The starting design is a 94-residue minibinder that lays its second and third helices along a long helix of the bacterial flagellar protein FliJ. Every structure and outcome here is computed, and none rests on a binding measurement.

Target sequence: MLEKDNGFGKELDLKLEHLQMKKKAEKDLVLGIQMEKESKKLLEILEDKLDIAMNRVEELNYNQTKRQFNLILKKSSDKELLDKANLVFAQIDQLYREIIEKKDQEKKQQDVVRYIVYFQNRLKK

Starting design: MSKEEVERELDEFEKEIEEEDDGDDEVGRALKALIKKLFKQLRELRKRVRKIKSPERRKRMMRLARRKFRRALRRFRRIRRRRGLVRRLRRLAR

Here is the predicted structure of the unmutated complex.
Amino acid sequence: MLEKDNGFGKELDLKLEHLQMKKKAEKDLVLGIQMEKESKKLLEILEDKLDIAMNRVEELNYNQTKRQFNLILKKSSDKELLDKANLVFAQIDQLYREIIEKKDQEKKQQDVVRYIVYFQNRLKK
Amino acid sequence: MSKEEVERELDEFEKEIEEEDDGDDEVGRALKALIKKLFKQLRELRKRVRKIKSPERRKRMMRLARRKFRRALRRFRRIRRRRGLVRRLRRLAR
């Protein structure tokens, strides 16, 4: 009885092992896709929160720099120092303006997308 | 680039940013708090990515994270440089 089962039993065992490996590979693939998708979503959320916080820090820095620039103007008649201070302030002022313009465009675009989705949903029903 | 290489680079960025002095004013405190929060969230992301069994997917995710955080780090460095220059100008004006 055991002698006849050796060949057939081994073939069946190899088939079962192959099926188990295939099931494991499919499970690992699905899990990998899901985990990558979740990680991308987390990274996107973190990037959005970081952008908002950095824009706030840029605003605080702009206000602080403007106050400090006014103090430099009051205390110094050194033309070279004043020229350098004007360059630094102009760079910060330009950066702050770019932040404001970017926020306005993003808000307008989000509103348009919401409106389109709203009407598409109404028309489908 | 290997997963270990990207992780070492991110750890080096964390050390570089954490070791710099942001000052005691409102902006400096805000930068320090934001940097600490960023690296806490980066460590949480790396823990999730490490659970991905596919080396290709892990590597792809780590490269994406590195690019995004490098962009954030450049913003931090620019703000710090401008603040340093303003501090120097203030000292010269005294």

The binder's helix 2 runs along a nonpolar stripe that includes the target's Leu43, Leu46, Leu50, Met54, Val57 and Leu60. Helix 3 shares part of that stripe and forms salt bridges with the target's Glu36, Glu47, Asp51 and Glu58. Its far end also reaches the target's Leu81, Val88 and Ile92.

## Step 1: L34M+R75K

Note on L34M+R75K: predicted binding goes down from the starting design. In helix 2, Met34 keeps leucine's contacts with the target's Leu50, Ala53 and Met54 and adds Val57. In helix 3, Lys75 keeps arginine's salt bridge to the target's Asp51 but drops the hydrogen bond to Asn55. Either change could carry the cost, and the starting design remains the running best.

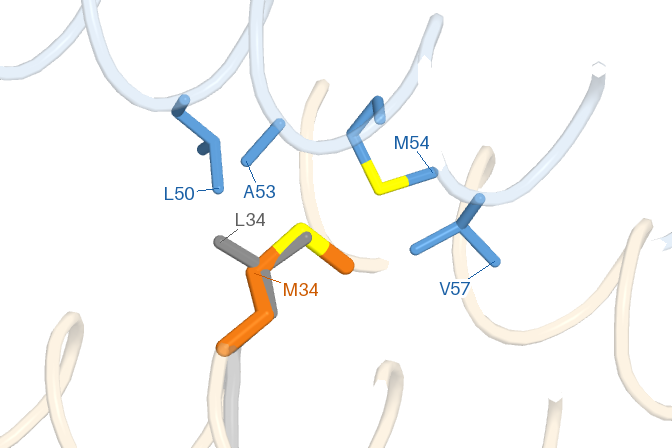
L34M beside the target's Leu50, Ala53, Met54 and Val57, with the old side chain gray, the new one orange and target residues blue. Dashes in these pictures mark polar contacts in a single prediction; the text goes by what most predictions agree on, which may be fewer bonds.

## Step 2: I52F+I79E

Modeling suggests that, upon I52F+I79E, the binder loses much of its affinity. Beforehand, its loop residue Ile52 touches the target's Met35, and Ile79 in helix 3 lies against the target's Glu58. The variant cannot be placed reliably on FliJ. Repulsion between neighboring glutamates is plausible, but so is a poor fit for the larger phenylalanine. Neither change is kept.

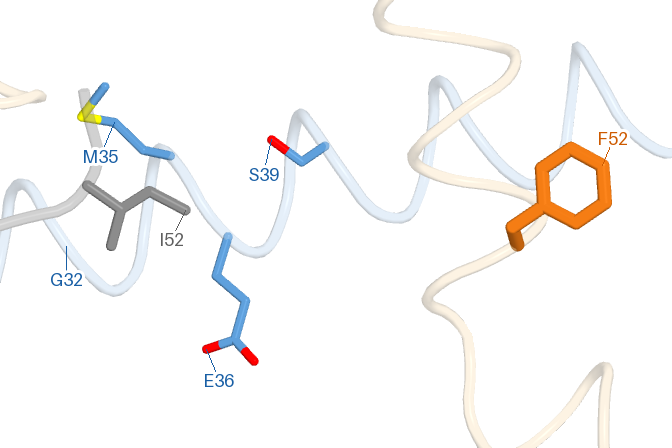
I52F, laid onto the earlier design's pose, near the target's Gly32, Met35, Glu36 and Ser39.

## Step 3: L31I+R75L

With L31I+R75L, predicted binding weakens sharply. In the running best, Leu31 of helix 2 rests on the target's Val57, while the binder's Arg75 engages the target's Asp51, Met54 and Asn55. Leucine cannot make arginine's polar bonds, and isoleucine branches closer to the backbone than leucine. With no dependable complex to inspect, the cause stays open, and the pair is dropped.

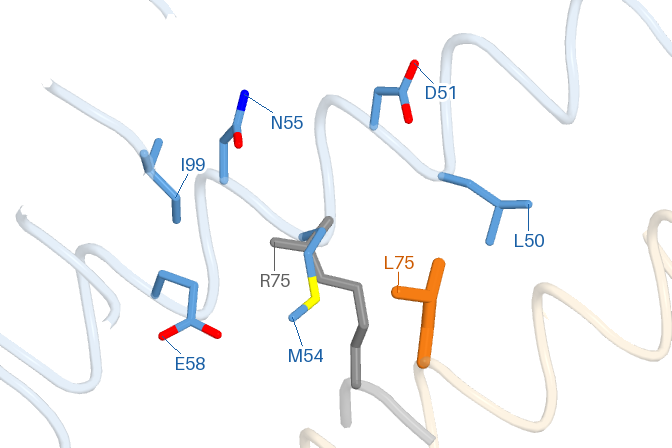
R75L among the target's Leu50, Asp51, Met54, Asn55, Glu58 and Ile99.

## Step 4: R75Q

Flag on R75Q: affinity is predicted to be about the same. The binder's Gln75 still leans on the target's Met54 but gives up the bonds to Asp51 and Asn55. Those bonds therefore seem dispensable, perhaps because water competes well for exposed polar groups, and their loss alone is a poor explanation for steps 1 and 3. The running best keeps Arg75.

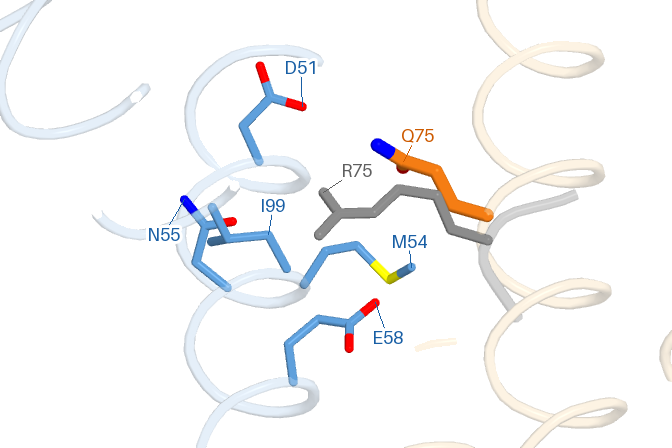
R75Q with the target's Asp51, Met54, Asn55, Glu58 and Ile99.

## Step 5: V49I+A72Y

Per the model, binding after V49I+A72Y moves upward relative to the running best. Position 49 in helix 2 only grazes the target's Ser39, before and after. In helix 3, Ala72 touches just the target's Leu50, whereas tyrosine also covers Asp51 and Met54 and hydrogen-bonds to Asp51 and the backbone of Glu47. It is tempting to credit the ring, but the changes arrive together. Both are carried forward.

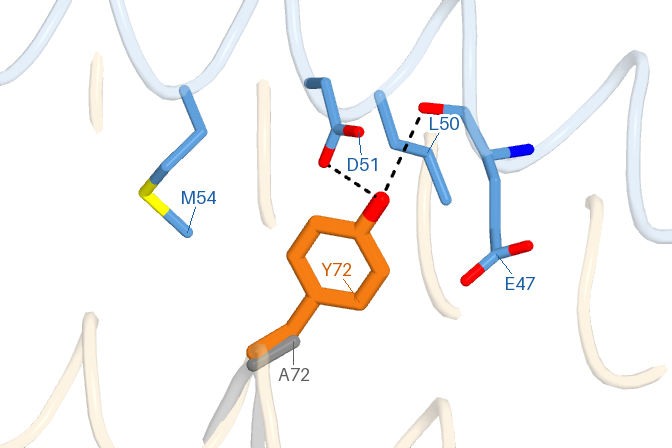
A72Y against the target's Glu47, Leu50, Asp51 and Met54.

## Step 6: R57D

Note on R57D: computed binding goes down. Early in helix 3, Arg57 stretches across the target's Gly32 and Ile33 and forms a salt bridge with Glu36. Aspartate holds no lasting contact there, probably because it is too short and carries the same charge as that glutamate. The binder keeps Arg57.

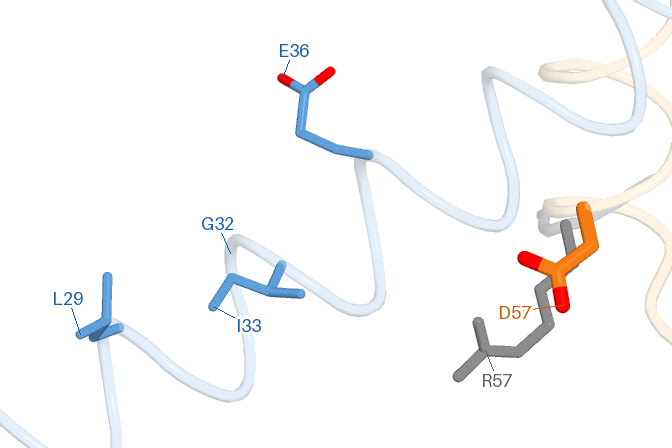
R57D near the target's Leu29, Gly32, Ile33 and Glu36.

## Step 7: Y72E+F76L

Modeling suggests that Y72E+F76L costs the binder a great deal of affinity. Its Tyr72 and Phe76, a turn apart on helix 3, both press on the target's Met54. Without them, the binder's placement becomes uncertain. The pair shrinks the nonpolar cover and brings an acid near the target's Glu47 and Asp51, and either effect could hurt. Both changes are discarded.

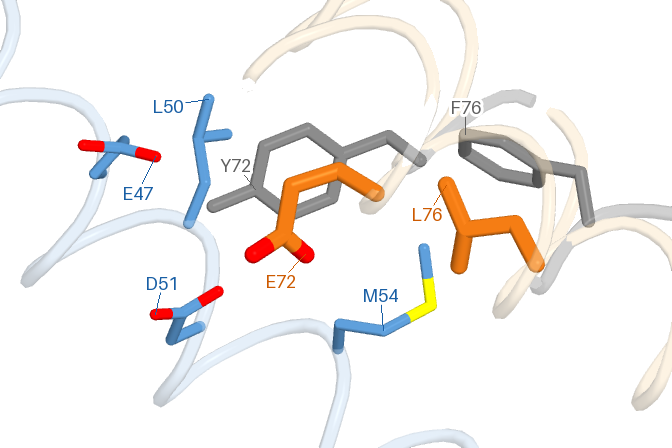
Y72E+F76L, superimposed on the earlier design's pose, with the target's Glu47, Leu50, Asp51 and Met54.

## Step 8: I79R

With I79R, modeled binding weakens greatly. The binder's Arg79 touches the target's Glu58, as isoleucine does, and adds Met54, yet forms no salt bridge. Meanwhile, the binder's Val27 leaves the target's Asn61 and Gln64, and the binder's Leu34 leaves the target's Met54. A long, charged side chain here may unsettle the packing of neighboring helix 2. Isoleucine stays.

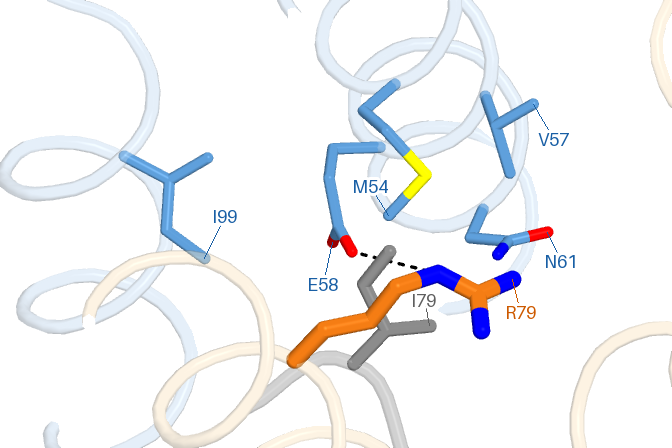
I79R amid the target's Met54, Val57, Glu58, Asn61 and Ile99.

## Step 9: L38P

Flag on L38P: a large affinity loss is predicted. Leu38 sits within the binder's helix 2 and meets the target's Leu50 in the starting complex. The proline variant yields no trustworthy arrangement of the chains. Proline lacks the backbone hydrogen that a helix needs for its internal bonds, so the damage likely extends to the helix itself. The change is not kept.

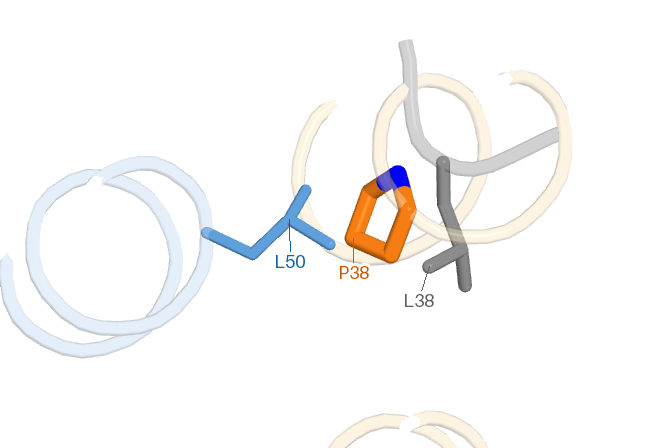
L38P, placed on the earlier design's pose, beside the target's Leu50.

## Step 10: Y72K

Per the model, binding after Y72K falls far below the running best. Lysine might seem a natural partner for the target's Glu47 and Asp51, but the variant has no reliable docked position. The tyrosine it replaces also lies over the target's Leu50 and Met54, which suggests a spot too sheltered for a charge. That reading fits the glutamate of step 7 as well. Tyrosine remains.

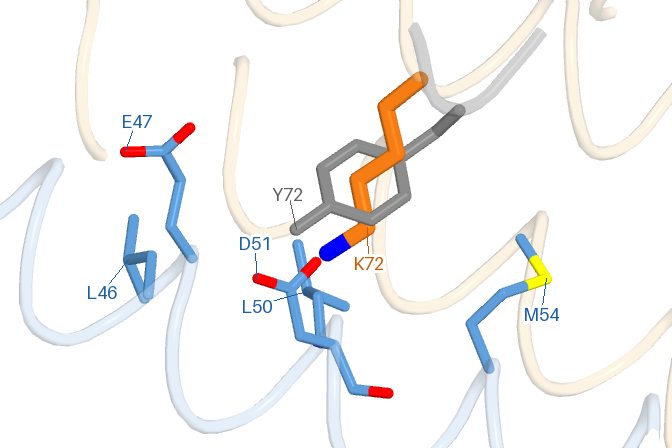
Y72K, overlaid on the earlier design's pose, with the target's Leu46, Glu47, Leu50, Asp51 and Met54.

## Step 11: I79M

Note on I79M: predicted binding stays roughly put. The binder's Met79 keeps the contact with the target's Glu58 and spreads onto Val57 and Asn61, to no evident benefit. Set beside arginine in step 8, this suggests that the position accepts a longer side chain if it is nonpolar. The running best retains Ile79.

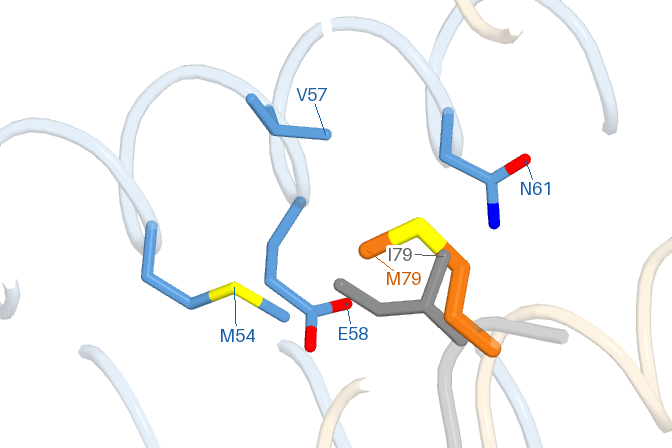
I79M next to the target's Met54, Val57, Glu58 and Asn61.

## Step 12: M61R

Modeling suggests that, upon M61R, the binder loses affinity. Met61 in helix 3 nestles among the target's Glu36, Ser39 and Lys40. Arginine loses the serine contact and gains no salt bridge, and its charge may sit poorly beside the lysine. The binder's Ile52 and Leu64 also come away from the target's Met35 and Leu43, respectively. Methionine is kept.

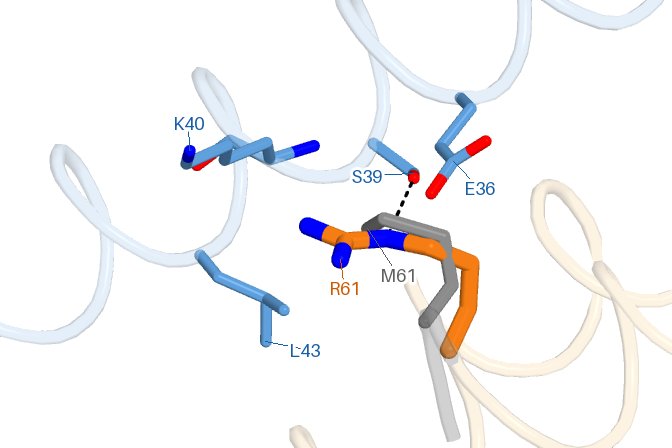
M61R by the target's Glu36, Ser39, Lys40 and Leu43.

## Step 13: R82E

With R82E, predicted binding improves. In the running best, Arg82 of helix 3 lies against the target's Ile92 and Leu95. Glutamate keeps the first of these contacts and hydrogen-bonds to the target's Asn61. The binder's Ile79 now reaches that asparagine too, and its Arg78 meets the target's Ile99. The gain may come from the new bond, or from easing repulsion in an arginine-rich stretch of the binder. R82E joins V49I+A72Y in the running best.

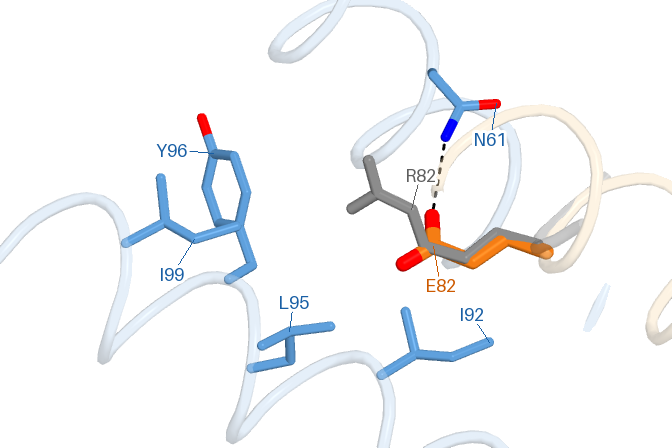
R82E with the target's Asn61, Ile92, Leu95, Tyr96 and Ile99.

## Step 14: D25E

Flag on D25E: little or no effect on affinity is expected. Asp25, in the binder's loop before helix 2, hydrogen-bonds to the target's Gln64, while the longer glutamate finds no stable partner. This bond at the edge of the interface appears to be worth little. Aspartate stays in place.

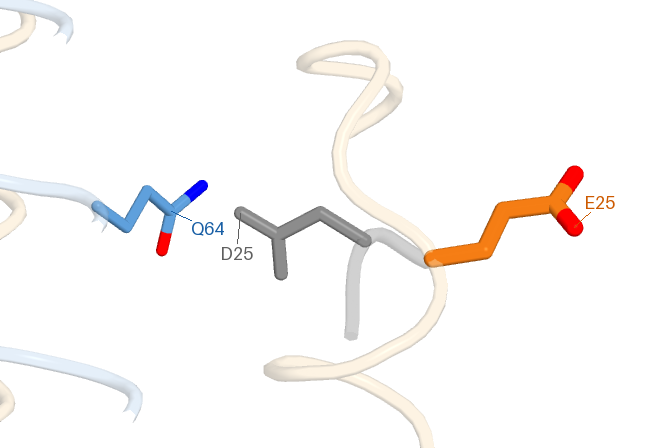
D25E near the target's Gln64.

## Step 15: E82K

Per the model, binding after E82K moves downward from the running best. The binder's Lys82 still touches the target's Ile92, but its hydrogen bond goes to Gln91 instead of Asn61. The contacts that the binder's Arg78 and Ile79 gain in step 13 disappear. Both positive residues tried here trail glutamate, although charge and bonding partner cannot be separated as causes. Glutamate is retained.

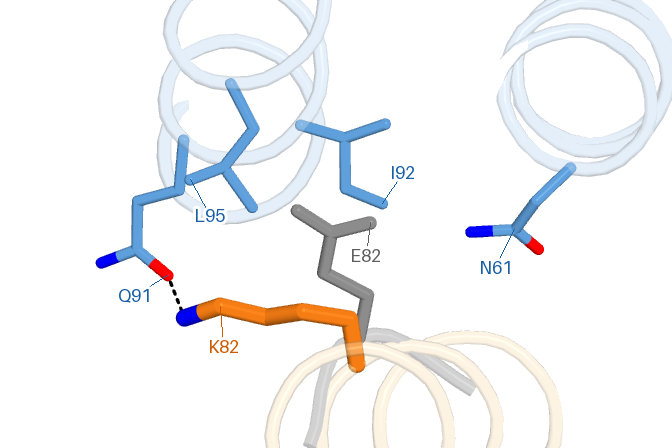
E82K among the target's Asn61, Gln91, Ile92 and Leu95.

## Step 16: L64A+E82Y

Note on L64A+E82Y: computed binding goes down steeply. Trimming Leu64 of helix 3 to alanine leaves it scarcely in reach of the target's Leu43. The binder's Tyr82 rests on the target's Asn61 without a hydrogen bond and no longer meets Ile92. Each change removes something plausibly useful, so the loss cannot be assigned to one. Neither goes forward.

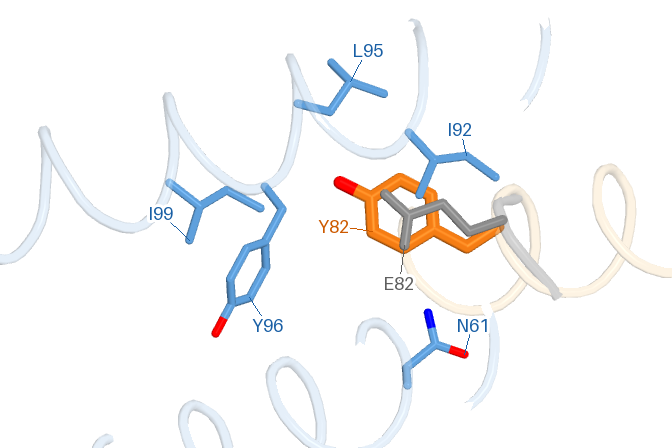
E82Y alongside the target's Asn61, Ile92, Leu95, Tyr96 and Ile99.

## Step 17: V27I+E82L

Modeling suggests that, upon V27I+E82L, affinity drops a long way. Near the start of helix 2, Ile27 keeps valine's contacts with the target's Leu60 and Asn61 but loses Gln64. The binder's Leu82 touches the target's Asn61, Ile92 and Leu95, yet its side chain cannot hydrogen-bond. This fits a role for glutamate's bond to the asparagine, though extra bulk at binder position 27 could also be responsible. The pair is set aside.

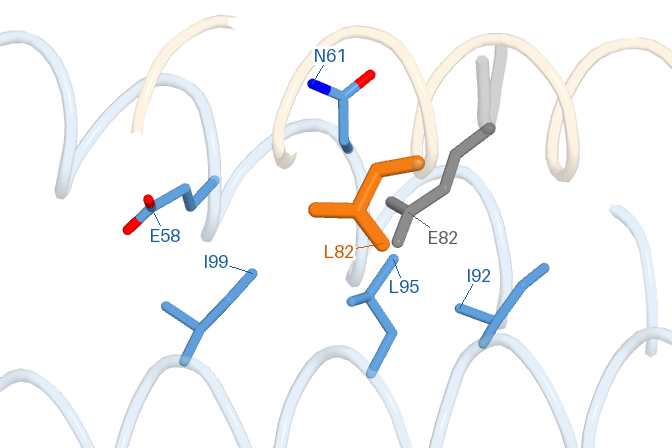
E82L with the target's Glu58, Asn61, Ile92, Leu95 and Ile99.

## Step 18: L31I

With L31I, predicted binding holds about steady. The binder's Ile31 only brushes the target's Val57, where leucine makes fuller contact. This tolerance points to R75L, or to the combination, as the trouble in step 3, although the running best has changed since then. Leucine is kept.

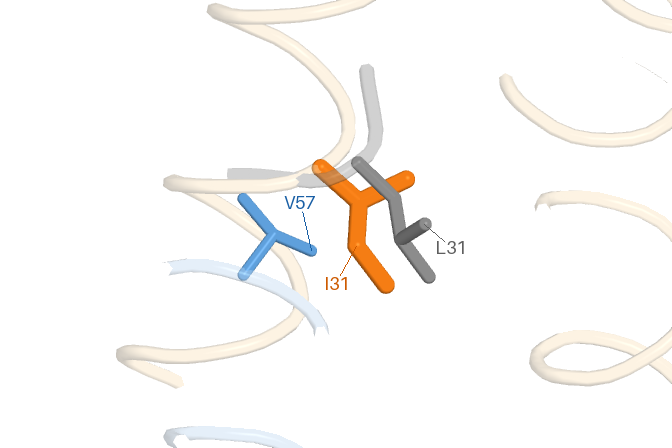
L31I beside the target's Val57.

## Step 19: Y72A

Flag on Y72A: modeled affinity is essentially unchanged. Alanine gives up tyrosine's hydrogen bonds and broad packing, keeping only a faint touch on the target's Leu50. The binder's Lys53 gains a distant salt bridge to the target's Asp28 but also nears its like-charged Lys24, so the contacts do not readily explain the result. The gain in step 5 therefore cannot simply be credited to the ring. The running best keeps Tyr72.

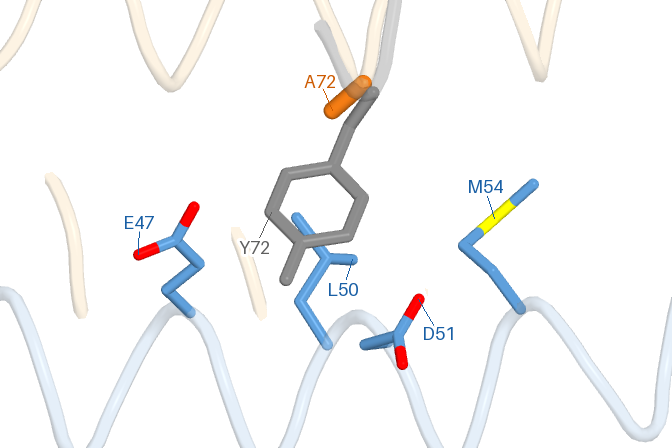
Y72A against the target's Glu47, Leu50, Asp51 and Met54.

## The overall best and what FliJ favors

The overall best design carries V49I+A72Y+R82E. It is predicted to bind far better than the starting design, and its interface is modeled with confidence.

Final design: MSKEEVERELDEFEKEIEEEDDGDDEVGRALKALIKKLFKQLRELRKRIRKIKSPERRKRMMRLARRKFRRYLRRFRRIRRERGLVRRLRRLAR

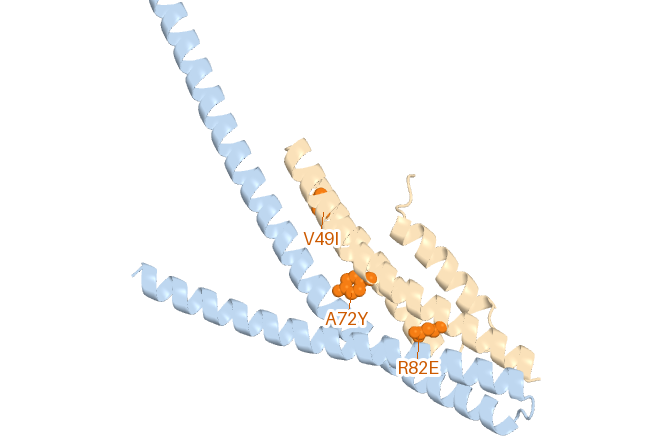
The whole final complex, with the target pale blue, the binder pale orange and the side chains of V49I+A72Y+R82E as orange spheres.

The predictions favor unbroken helices that cover FliJ's nonpolar stripe. The binder's Val27, Leu31, Leu34, Leu45, Leu64 and Phe76 supply much of that cover, though most are never tested alone. At one end, they favor the binder's long, positive Arg57 and uncharged Met61 around the target's Glu36. Toward the other, they favor glutamate at binder position 82, within bonding reach of the target's Asn61. This is the only gain traced to a single change.

Between these sites, the predictions prefer uncharged side chains on the binder: tyrosine or alanine at 72, and isoleucine or methionine at 79. Its Ile49 belongs to a beneficial pair, but its own share is unknown. There is latitude for glutamate at binder position 25, isoleucine at 31 and glutamine at 75.

The changes to avoid, by the same predictions, are proline at binder position 38, aspartate at 57, and a positive charge at 61, 72, 79 or 82. FliJ lines this surface with acids, but a nearby acid is not reason enough to put a positive residue where the binder packs closely against the target.